The target was small acid-soluble spore protein Tlp from Bacillales.

Target sequence: MSNSSKGKPNDNSSNVDRIRDIIKNTEGNLMDAEFSKEFVNPVQREIIREKNERRKYSIEELKEEIKEEVTKGKRGKA

Starting nanobody, numbered sequentially along the chain: EVQLVESGGGLVQAGGSLRLFCAASGFTISSYDTAWLRQAPGKRREWVALIWKDGDTRYADSVKDRFTISRDNAKNTVSLQMNSLKPEDTAIYFCARRDSGIWSLWGQGTQVTVSS

Folding the sequences together gives this model.
Amino acid sequence: MSNSSKGKPNDNSSNVDRIRDIIKNTEGNLMDAEFSKEFVNPVQREIIREKNERRKYSIEELKEEIKEEVTKGKRGKA
Amino acid sequence: EVQLVESGGGLVQAGGSLRLFCAASGFTISSYDTAWLRQAPGKRREWVALIWKDGDTRYADSVKDRFTISRDNAKNTVSLQMNSLKPEDTAIYFCARRDSGIWSLWGQGTQVTVSS
């Protein structure tokens, strides 16, 4: 196991890129689930709807985290 | 008025190619995610391809490596290049604007018919 990421720059753009990738995967999963719910019974359809609401909320939280990472980068460079 | 208008649909033989266009009016296409969806007769609508604001793309497995979504910001359009077309690609194709998991605007659709 390589020792620490001390030699690796702690830059917000790398974290922002990682968070953006998570957002895109979540949006993709949300879309896949949205279109599959018409092939399942009403109980499963409601379960999918609830999961998609949580996915939407998670996406908004991640977008806020990106704003925080960008703000940290601006303060760190000022 | 804010709208999306699809064009480029038609009749094509299996194995052929076709390019669809989606023109945005009243808003800047690159400020939103854009997707192509399709609905075949007697089937439920399904998504086909997505282009994010930043230009990254995602494809449904059924069309991966055959379809390419792209955006032309100068023309305010999104297009869908469809290659190696199959009869099962026959459908009405819609473009739609997506923001945070919500479809906020739909086009009227363009018919694509692939004959064997």

Every structure and binding call here came from computational prediction, and none was measured.

## Mutant 1: D56T + R98L

The nanobody's Asp56 (CDR2) formed a salt bridge with target Lys24, while its Arg98 (CDR3) lay against target Met31 and paired with Glu34. I'd call D56T + R98L a big loser for predicted binding. No reliable pose emerged. Removing two charge pairs was the likely cause, though their separate costs were unclear.

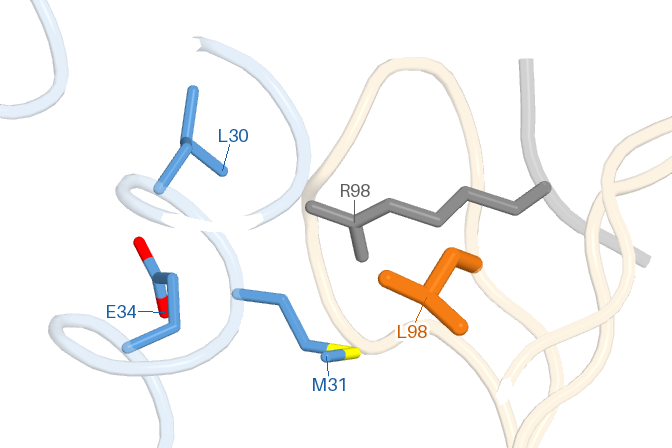
R98L near target Leu30, Met31 and Glu34, with the old side chain gray, the new one orange and target residues blue. Throughout, dashed lines are the polar contacts of just the one model drawn; the description keeps to bonds found in a majority of the models.

## Mutant 2: R98M + S100Q

This mutant replaced Arg98 along with CDR3 neighbor Ser100, which hydrogen-bonded to target Glu60 and Lys63. Predicted affinity after R98M + S100Q was sharply reduced, and the nanobody could not be placed with confidence. Methionine kept a long side chain but offered no charge to target Glu34, which may have mattered.

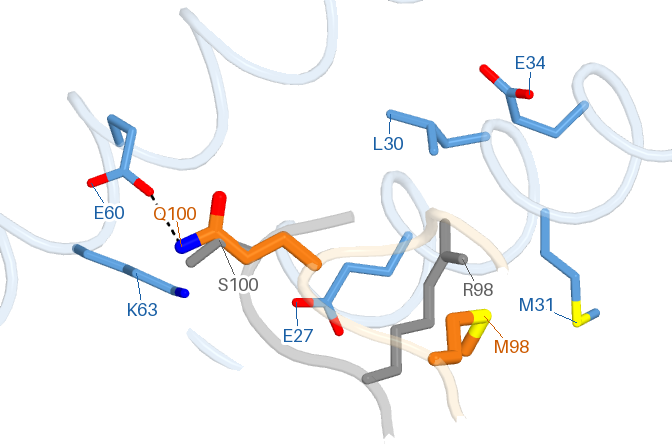
R98M and S100Q with target Met31, Glu34, Glu60 and Lys63.

## Mutant 3: R58Y

Arg58, in the nanobody's CDR2, rested on target Gly28 and made a salt bridge with Asp32. Introducing R58Y lowered predicted binding drastically, leaving no credible pose. I suspect a rigid, neutral ring was a poor substitute for a flexible, positive side chain beside this acidic stretch of helix.

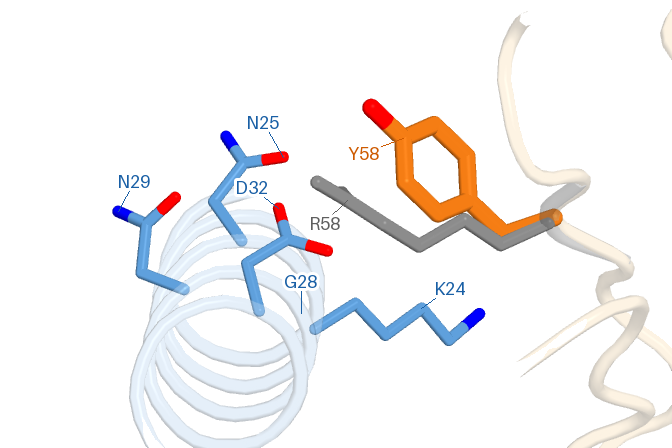
R58Y with target Lys24, Gly28 and Asp32.

## Mutant 4: G101W

The nanobody's Gly101 (CDR3) only grazed target Leu30 and Lys56. I'd call G101W a winner for predicted binding, and it became the parent sequence.

The tryptophan settled against target Leu30, Lys56 and Ile59 and hydrogen-bonded to Glu60, probably covering nonpolar surface that glycine left exposed. The pose shifted too. Nanobody Asp33 moved away from the like charge of target Glu27, and Trp47, Leu50 and Trp52 found new packing, while Asp54 and Arg58 lost their salt bridges.

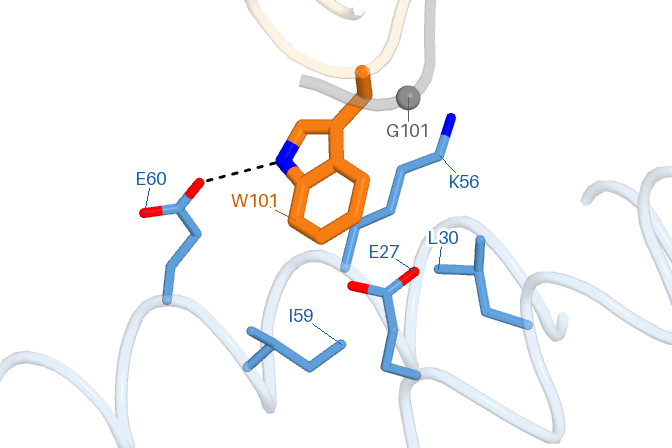
G101W with target Leu30, Lys56, Ile59 and Glu60.

## Mutant 5: L50M + T57S

In the parent's CDR2, Leu50 leaned on target Glu27 and Thr57 just brushed target Lys24. Modelled affinity after L50M + T57S was reduced. Met50 reached target Met31 as well as Glu27, and Ser57 stayed peripheral. Nanobody Trp52 lost its hydrogen bond to target Glu27, which may have outweighed the extra packing.

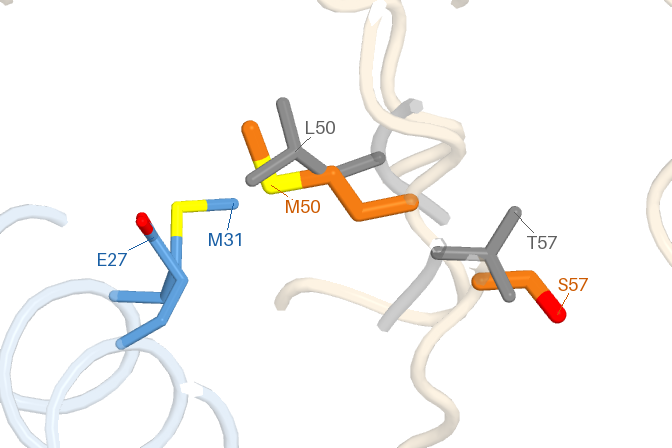
L50M and T57S, with target Glu27 and Met31.

## Mutant 6: W52N

Trp52 of CDR2 covered target Ile23, Lys24 and Glu27 and hydrogen-bonded to the last of these. Introducing W52N left predicted binding about intact, and the parent sequence was kept. Asn52 gave up the packing but preserved the hydrogen bond, and nanobody Arg58 gained a salt bridge to target Glu27. Polar contacts apparently could make up for the missing ring.

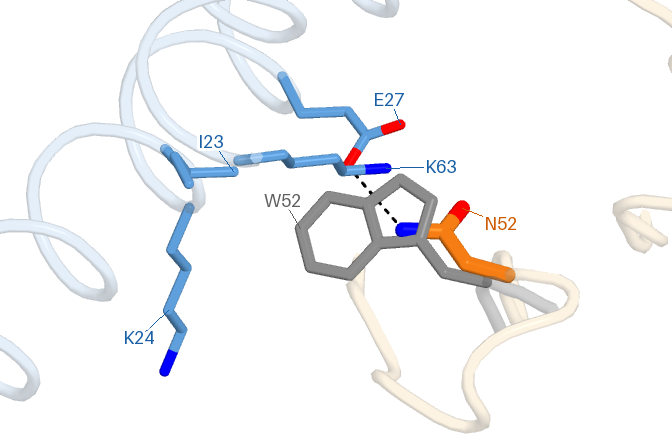
W52N with target Ile23, Lys24 and Glu27.

## Mutant 7: D56Y + T57A

In this parent, Asp56 paired with target Arg20 and lay against Lys24, while nanobody Thr57 had little contact. I'd call D56Y + T57A a loser for computed binding. Tyr56 rested on target Arg20, and Ala57 made no lasting contact. Trading a salt bridge for packing probably hurt, although the alanine could have contributed.

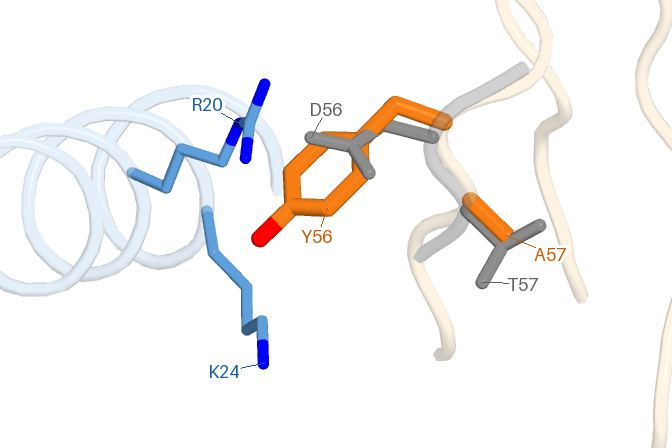
D56Y and T57A with target Arg20 and Lys24.

## Mutant 8: R58K + W101S

Nanobody Arg58 now touched target Lys24 and hydrogen-bonded to its backbone, and Trp101 occupied the target patch of Leu30, Lys56, Ile59 and Glu60. Predicted affinity after R58K + W101S was essentially unchanged, so the parent sequence stayed.

Lys58 sat on target Gly28, and Ser101 touched only target Lys56. Salt bridges returned between nanobody Asp54 and target Lys24, and between nanobody Arg98 and target Glu34, perhaps offsetting the lost packing. Position 58 also kept its positive charge.

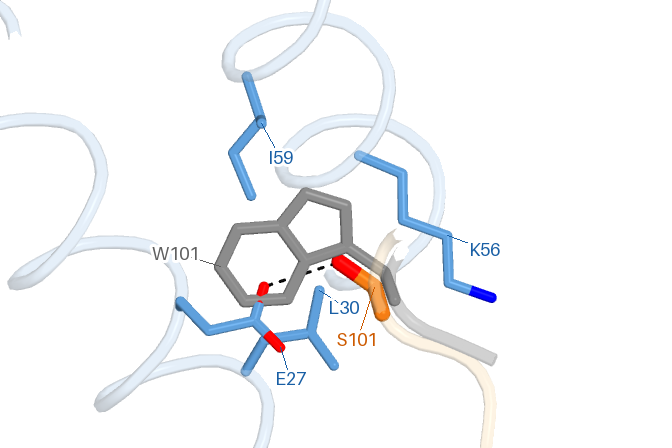
W101S with target Leu30, Lys56 and Ile59.

## Mutant 9: D56I + W101F

These mutations replaced Asp56, the partner of target Arg20, and Trp101, whose contacts included a hydrogen bond to target Glu60. Introducing D56I + W101F lowered predicted binding. Ile56 lay against target Lys24, and Phe101 covered target Leu30, Lys56, Ile59 and Glu60. Both kept some packing but lost a polar interaction, and either loss might have been responsible.

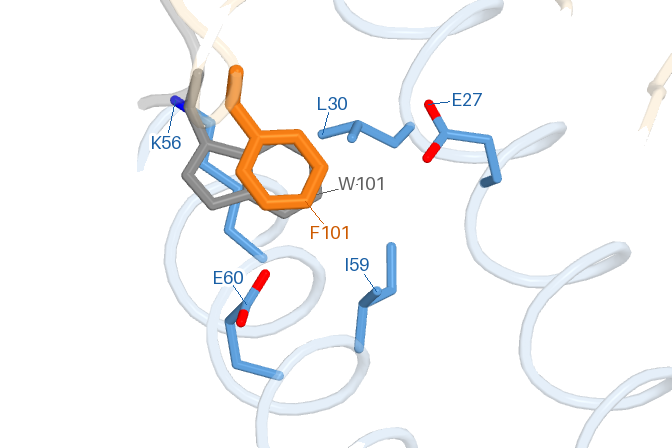
W101F with target Leu30, Lys56, Ile59 and Glu60.

## Mutant 10: L50Q + T57M

The nanobody's Leu50 contacted target Glu27, and its Thr57 sat at the fringe near target Lys24. I'd call L50Q + T57M a heavy loser for predicted binding. No dependable pose was found. Glutamine may have been too polar beside the nanobody's hydrophobic face, but the modest original contacts did not explain so large a drop.

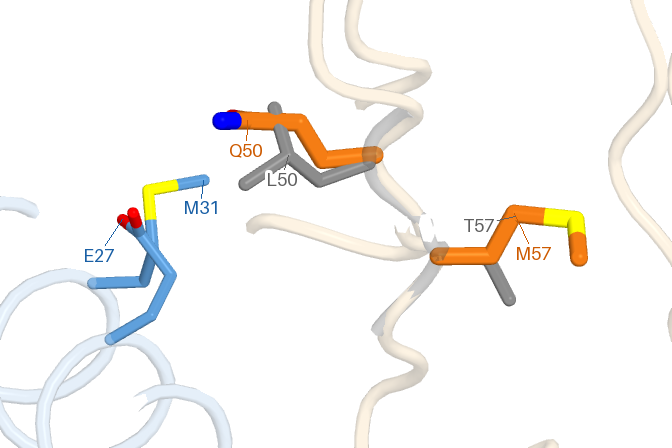
L50Q and T57M, with target Glu27 and Met31.

## Mutant 11: R58E + W101Q

Here the mutations hit Arg58, bonded to the backbone of target Lys24, and Trp101, set against target Leu30, Lys56 and Ile59. Expected affinity after R58E + W101Q was greatly reduced, with no convincing complex. Serine had been tolerated at 101 alongside Lys58, so I suspect the charge reversal at 58, near target Glu27 and Asp32. The pair did not isolate it, though.

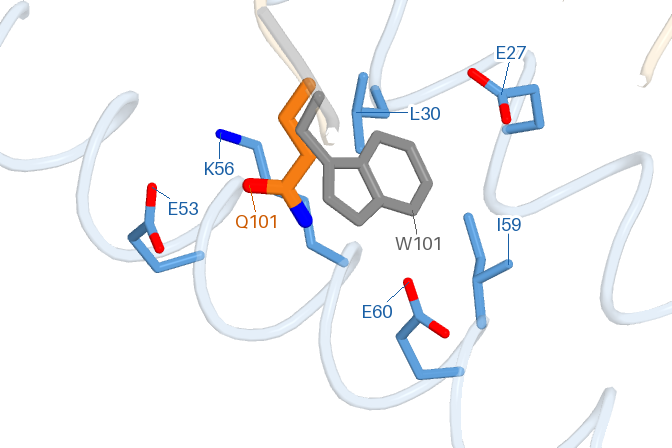
W101Q with target Leu30, Lys56, Ile59 and Glu60.

## Mutant 12: D33S + W101I

The nanobody's Asp33 (CDR1) had no consistent contact in this parent, though it had started out near target Glu27. Trp101 still covered target Leu30, Lys56 and Ile59 and bonded to Glu60. Introducing D33S + W101I raised predicted binding substantially, and this became the parent sequence.

Ile101 nestled against target Leu30 and Lys56, while Ser33 made no steady contact. Nanobody Arg44 gained a hydrogen bond to the backbone of target Ser36, Trp47 shifted its packing from target Gly28 to Asp32, and Asp54 paired with target Lys24 again. Plausibly, the compact hydrophobe allowed a better seating while serine removed a charge unwelcome near target Glu27. Neither mutation was tested alone.

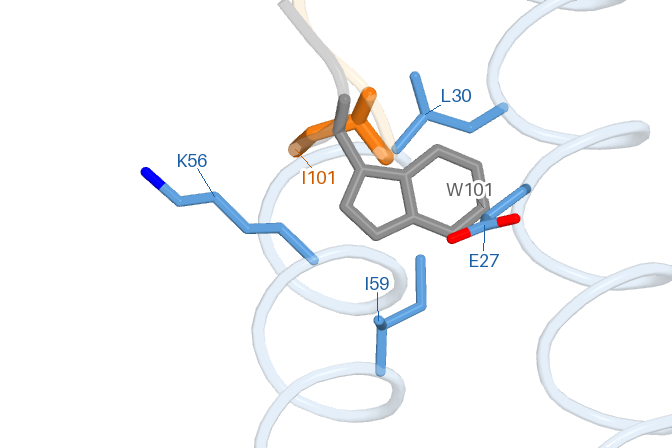
W101I with target Glu27, Leu30, Lys56 and Ile59.

## Mutant 13: W52P + R98H

In the new parent, Trp52 touched target Lys24 and hydrogen-bonded to Glu27, while Arg98 lay on target Met31 and paired with Glu34. I'd call W52P + R98H a major loser for modelled binding. The pose was unreliable. Proline could not donate the hydrogen bond that asparagine had preserved, and histidine is shorter than arginine and mostly neutral, so both were plausible culprits.

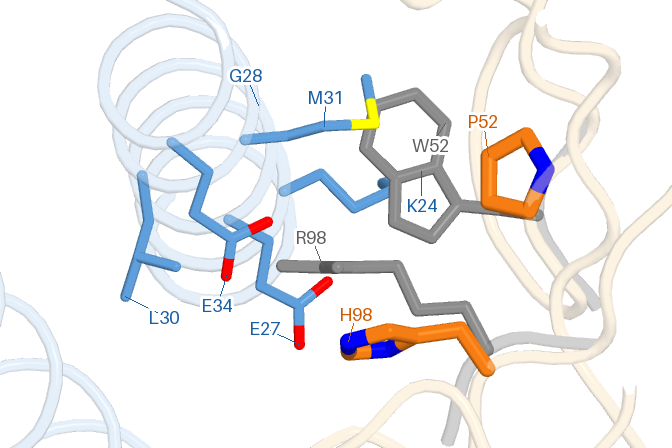
W52P and R98H with target Lys24, Glu27, Met31 and Glu34.

## Mutant 14: R98S

This time nanobody Arg98, with its contacts to target Met31 and Glu34, was replaced alone. Predicted affinity after R98S was severely reduced, and no trustworthy pose remained. That showed a change here was enough by itself. Since the leucine, methionine and histidine mutants had also fared badly, arginine's combination of reach and positive charge was probably what counted.

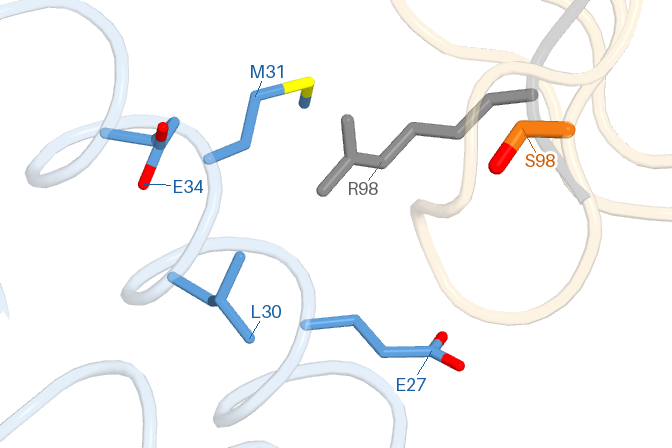
R98S with target Leu30, Met31 and Glu34.

## Mutant 15: D56R + R58L

Nanobody Asp56 paired with target Lys24, although it also sat near the like charge of Asp21. Nanobody Arg58 rested on target Gly28, hydrogen-bonded to Asn29 and paired with Asp32. Introducing D56R + R58L lowered predicted binding steeply, with no well-defined pose. Both salt bridges were forfeited, and Arg56 may also have been repelled by target Arg20 and Lys24.

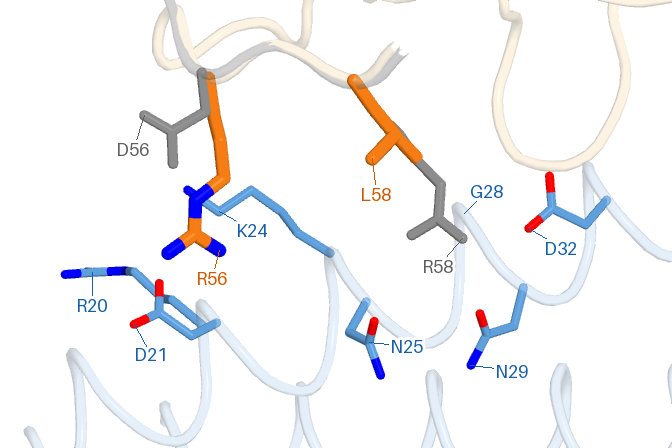
D56R and R58L with target Arg20, Asp21, Lys24 and Asp32.

## Mutant 16: L50K + R58F

The parent's Leu50 now sat against target Met31, and its Arg58 spanned target Gly28, Asn29 and Asp32. I'd call L50K + R58F a big loser for predicted binding. No confident placement resulted. Phenylalanine probably shared tyrosine's shortcomings at 58, and lysine would have brought a charge to a nonpolar contact.

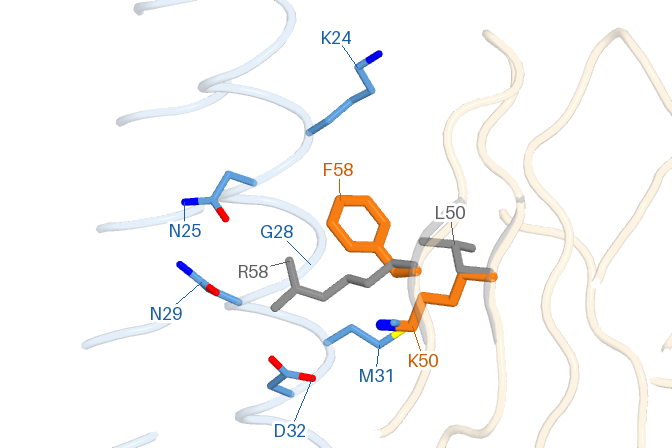
L50K and R58F with target Gly28, Asn29, Met31 and Asp32.

## Mutant 17: D56N + R58S

These mutations put neutral polar groups in place of Asp56 and Arg58, the partners of target Lys24 and Asp32. Computed affinity after D56N + R58S was far lower, and the complex was poorly defined. Hydrogen-bonding ability apparently could not replace the two charges, though serine also lacked arginine's reach.

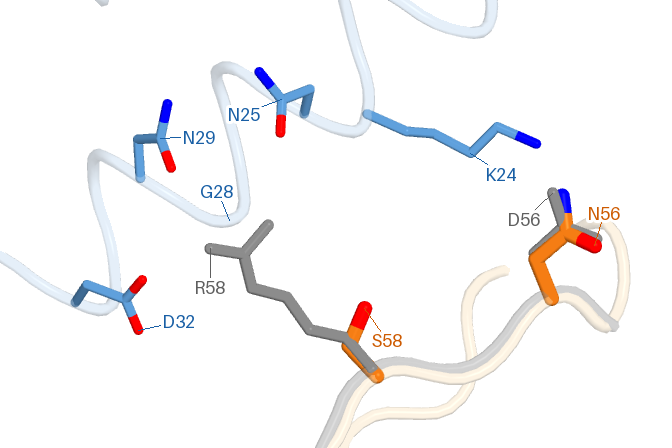
D56N and R58S with target Lys24, Asn29 and Asp32.

## Mutant 18: D56Y

Nanobody Asp56, paired with target Lys24 and close to Asp21, was changed on its own. Introducing D56Y lowered predicted binding. Tyr56 still lay against target Lys24 but could not form the salt bridge, and nanobody Arg58 lost its own to target Asp32. The aspartate seemed worth keeping despite the nearby like charge.

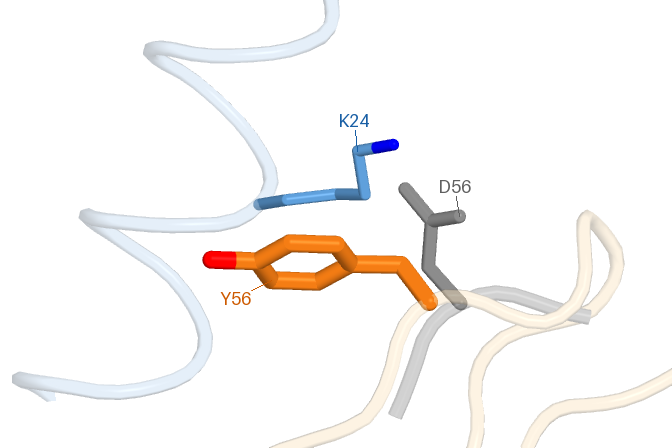
D56Y with target Lys24.

## Mutant 19: L50I + S100Y

Nanobody Leu50 contacted target Met31, and Ser100 hydrogen-bonded to target Glu27 and Lys63. I'd call L50I + S100Y a heavy loser for predicted binding.

Ile50 still touched target Met31, while Tyr100 spread over target Ile59, Glu60 and Lys63 and hydrogen-bonded to Glu60. However, nanobody Arg98 came off target Met31, and Arg44 lost its bond to target Ser36. The bulky ring may have disturbed the seating, but the contacts did not fully explain the drop.

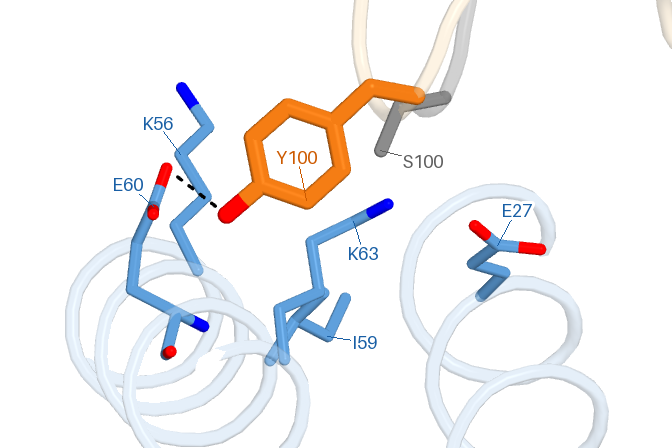
S100Y with target Glu27, Ile59, Glu60 and Lys63.

## What the predictions favored

The best design was mutant 12, which differed from the start by D33S + G101I. It was predicted to bind far better than the starting nanobody, with a moderately confident interface.

Final sequence: EVQLVESGGGLVQAGGSLRLFCAASGFTISSYSTAWLRQAPGKRREWVALIWKDGDTRYADSVKDRFTISRDNAKNTVSLQMNSLKPEDTAIYFCARRDSIIWSLWGQGTQVTVSS

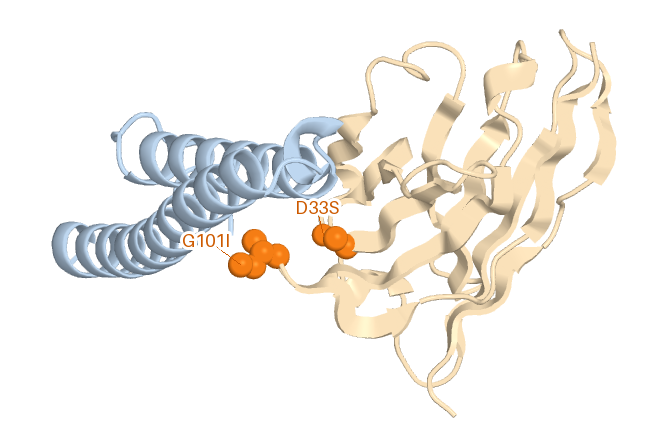
The whole final complex, with the target pale blue, the nanobody pale orange and the side chains that differ from the start as orange spheres.

The predictions favored a hydrophobic center on target Met31 and Phe35, supplied by nanobody Leu37, Trp47, Leu50 and Trp103. Of these, only Leu50 was varied, always alongside another mutation and never with a gain.

Around that center, the models favored complementary charges. The clearest cases were nanobody Arg98 facing target Glu34 and a long, positive residue at 58 near target Asp32, where arginine served and lysine was tolerated in one pair. Nanobody Asp54 and Asp56 suited target Lys24, and position 52 seemed to need a hydrogen-bond donor for target Glu27 more than a large ring.

At nanobody position 101, a hydrophobic side chain against target Leu30 and Lys56 was favored. Tryptophan helped alone, and isoleucine did best in combination with a neutral Ser33. Small, polar Ser100 was never bettered, though it was only changed in pairs.

The predictions argued against giving up the charges at 56, 58 or 98, and more tentatively against polar residues at 50 or bulk at 100. Extra packing was a poor guide when it displaced the contacts already holding the nanobody in place.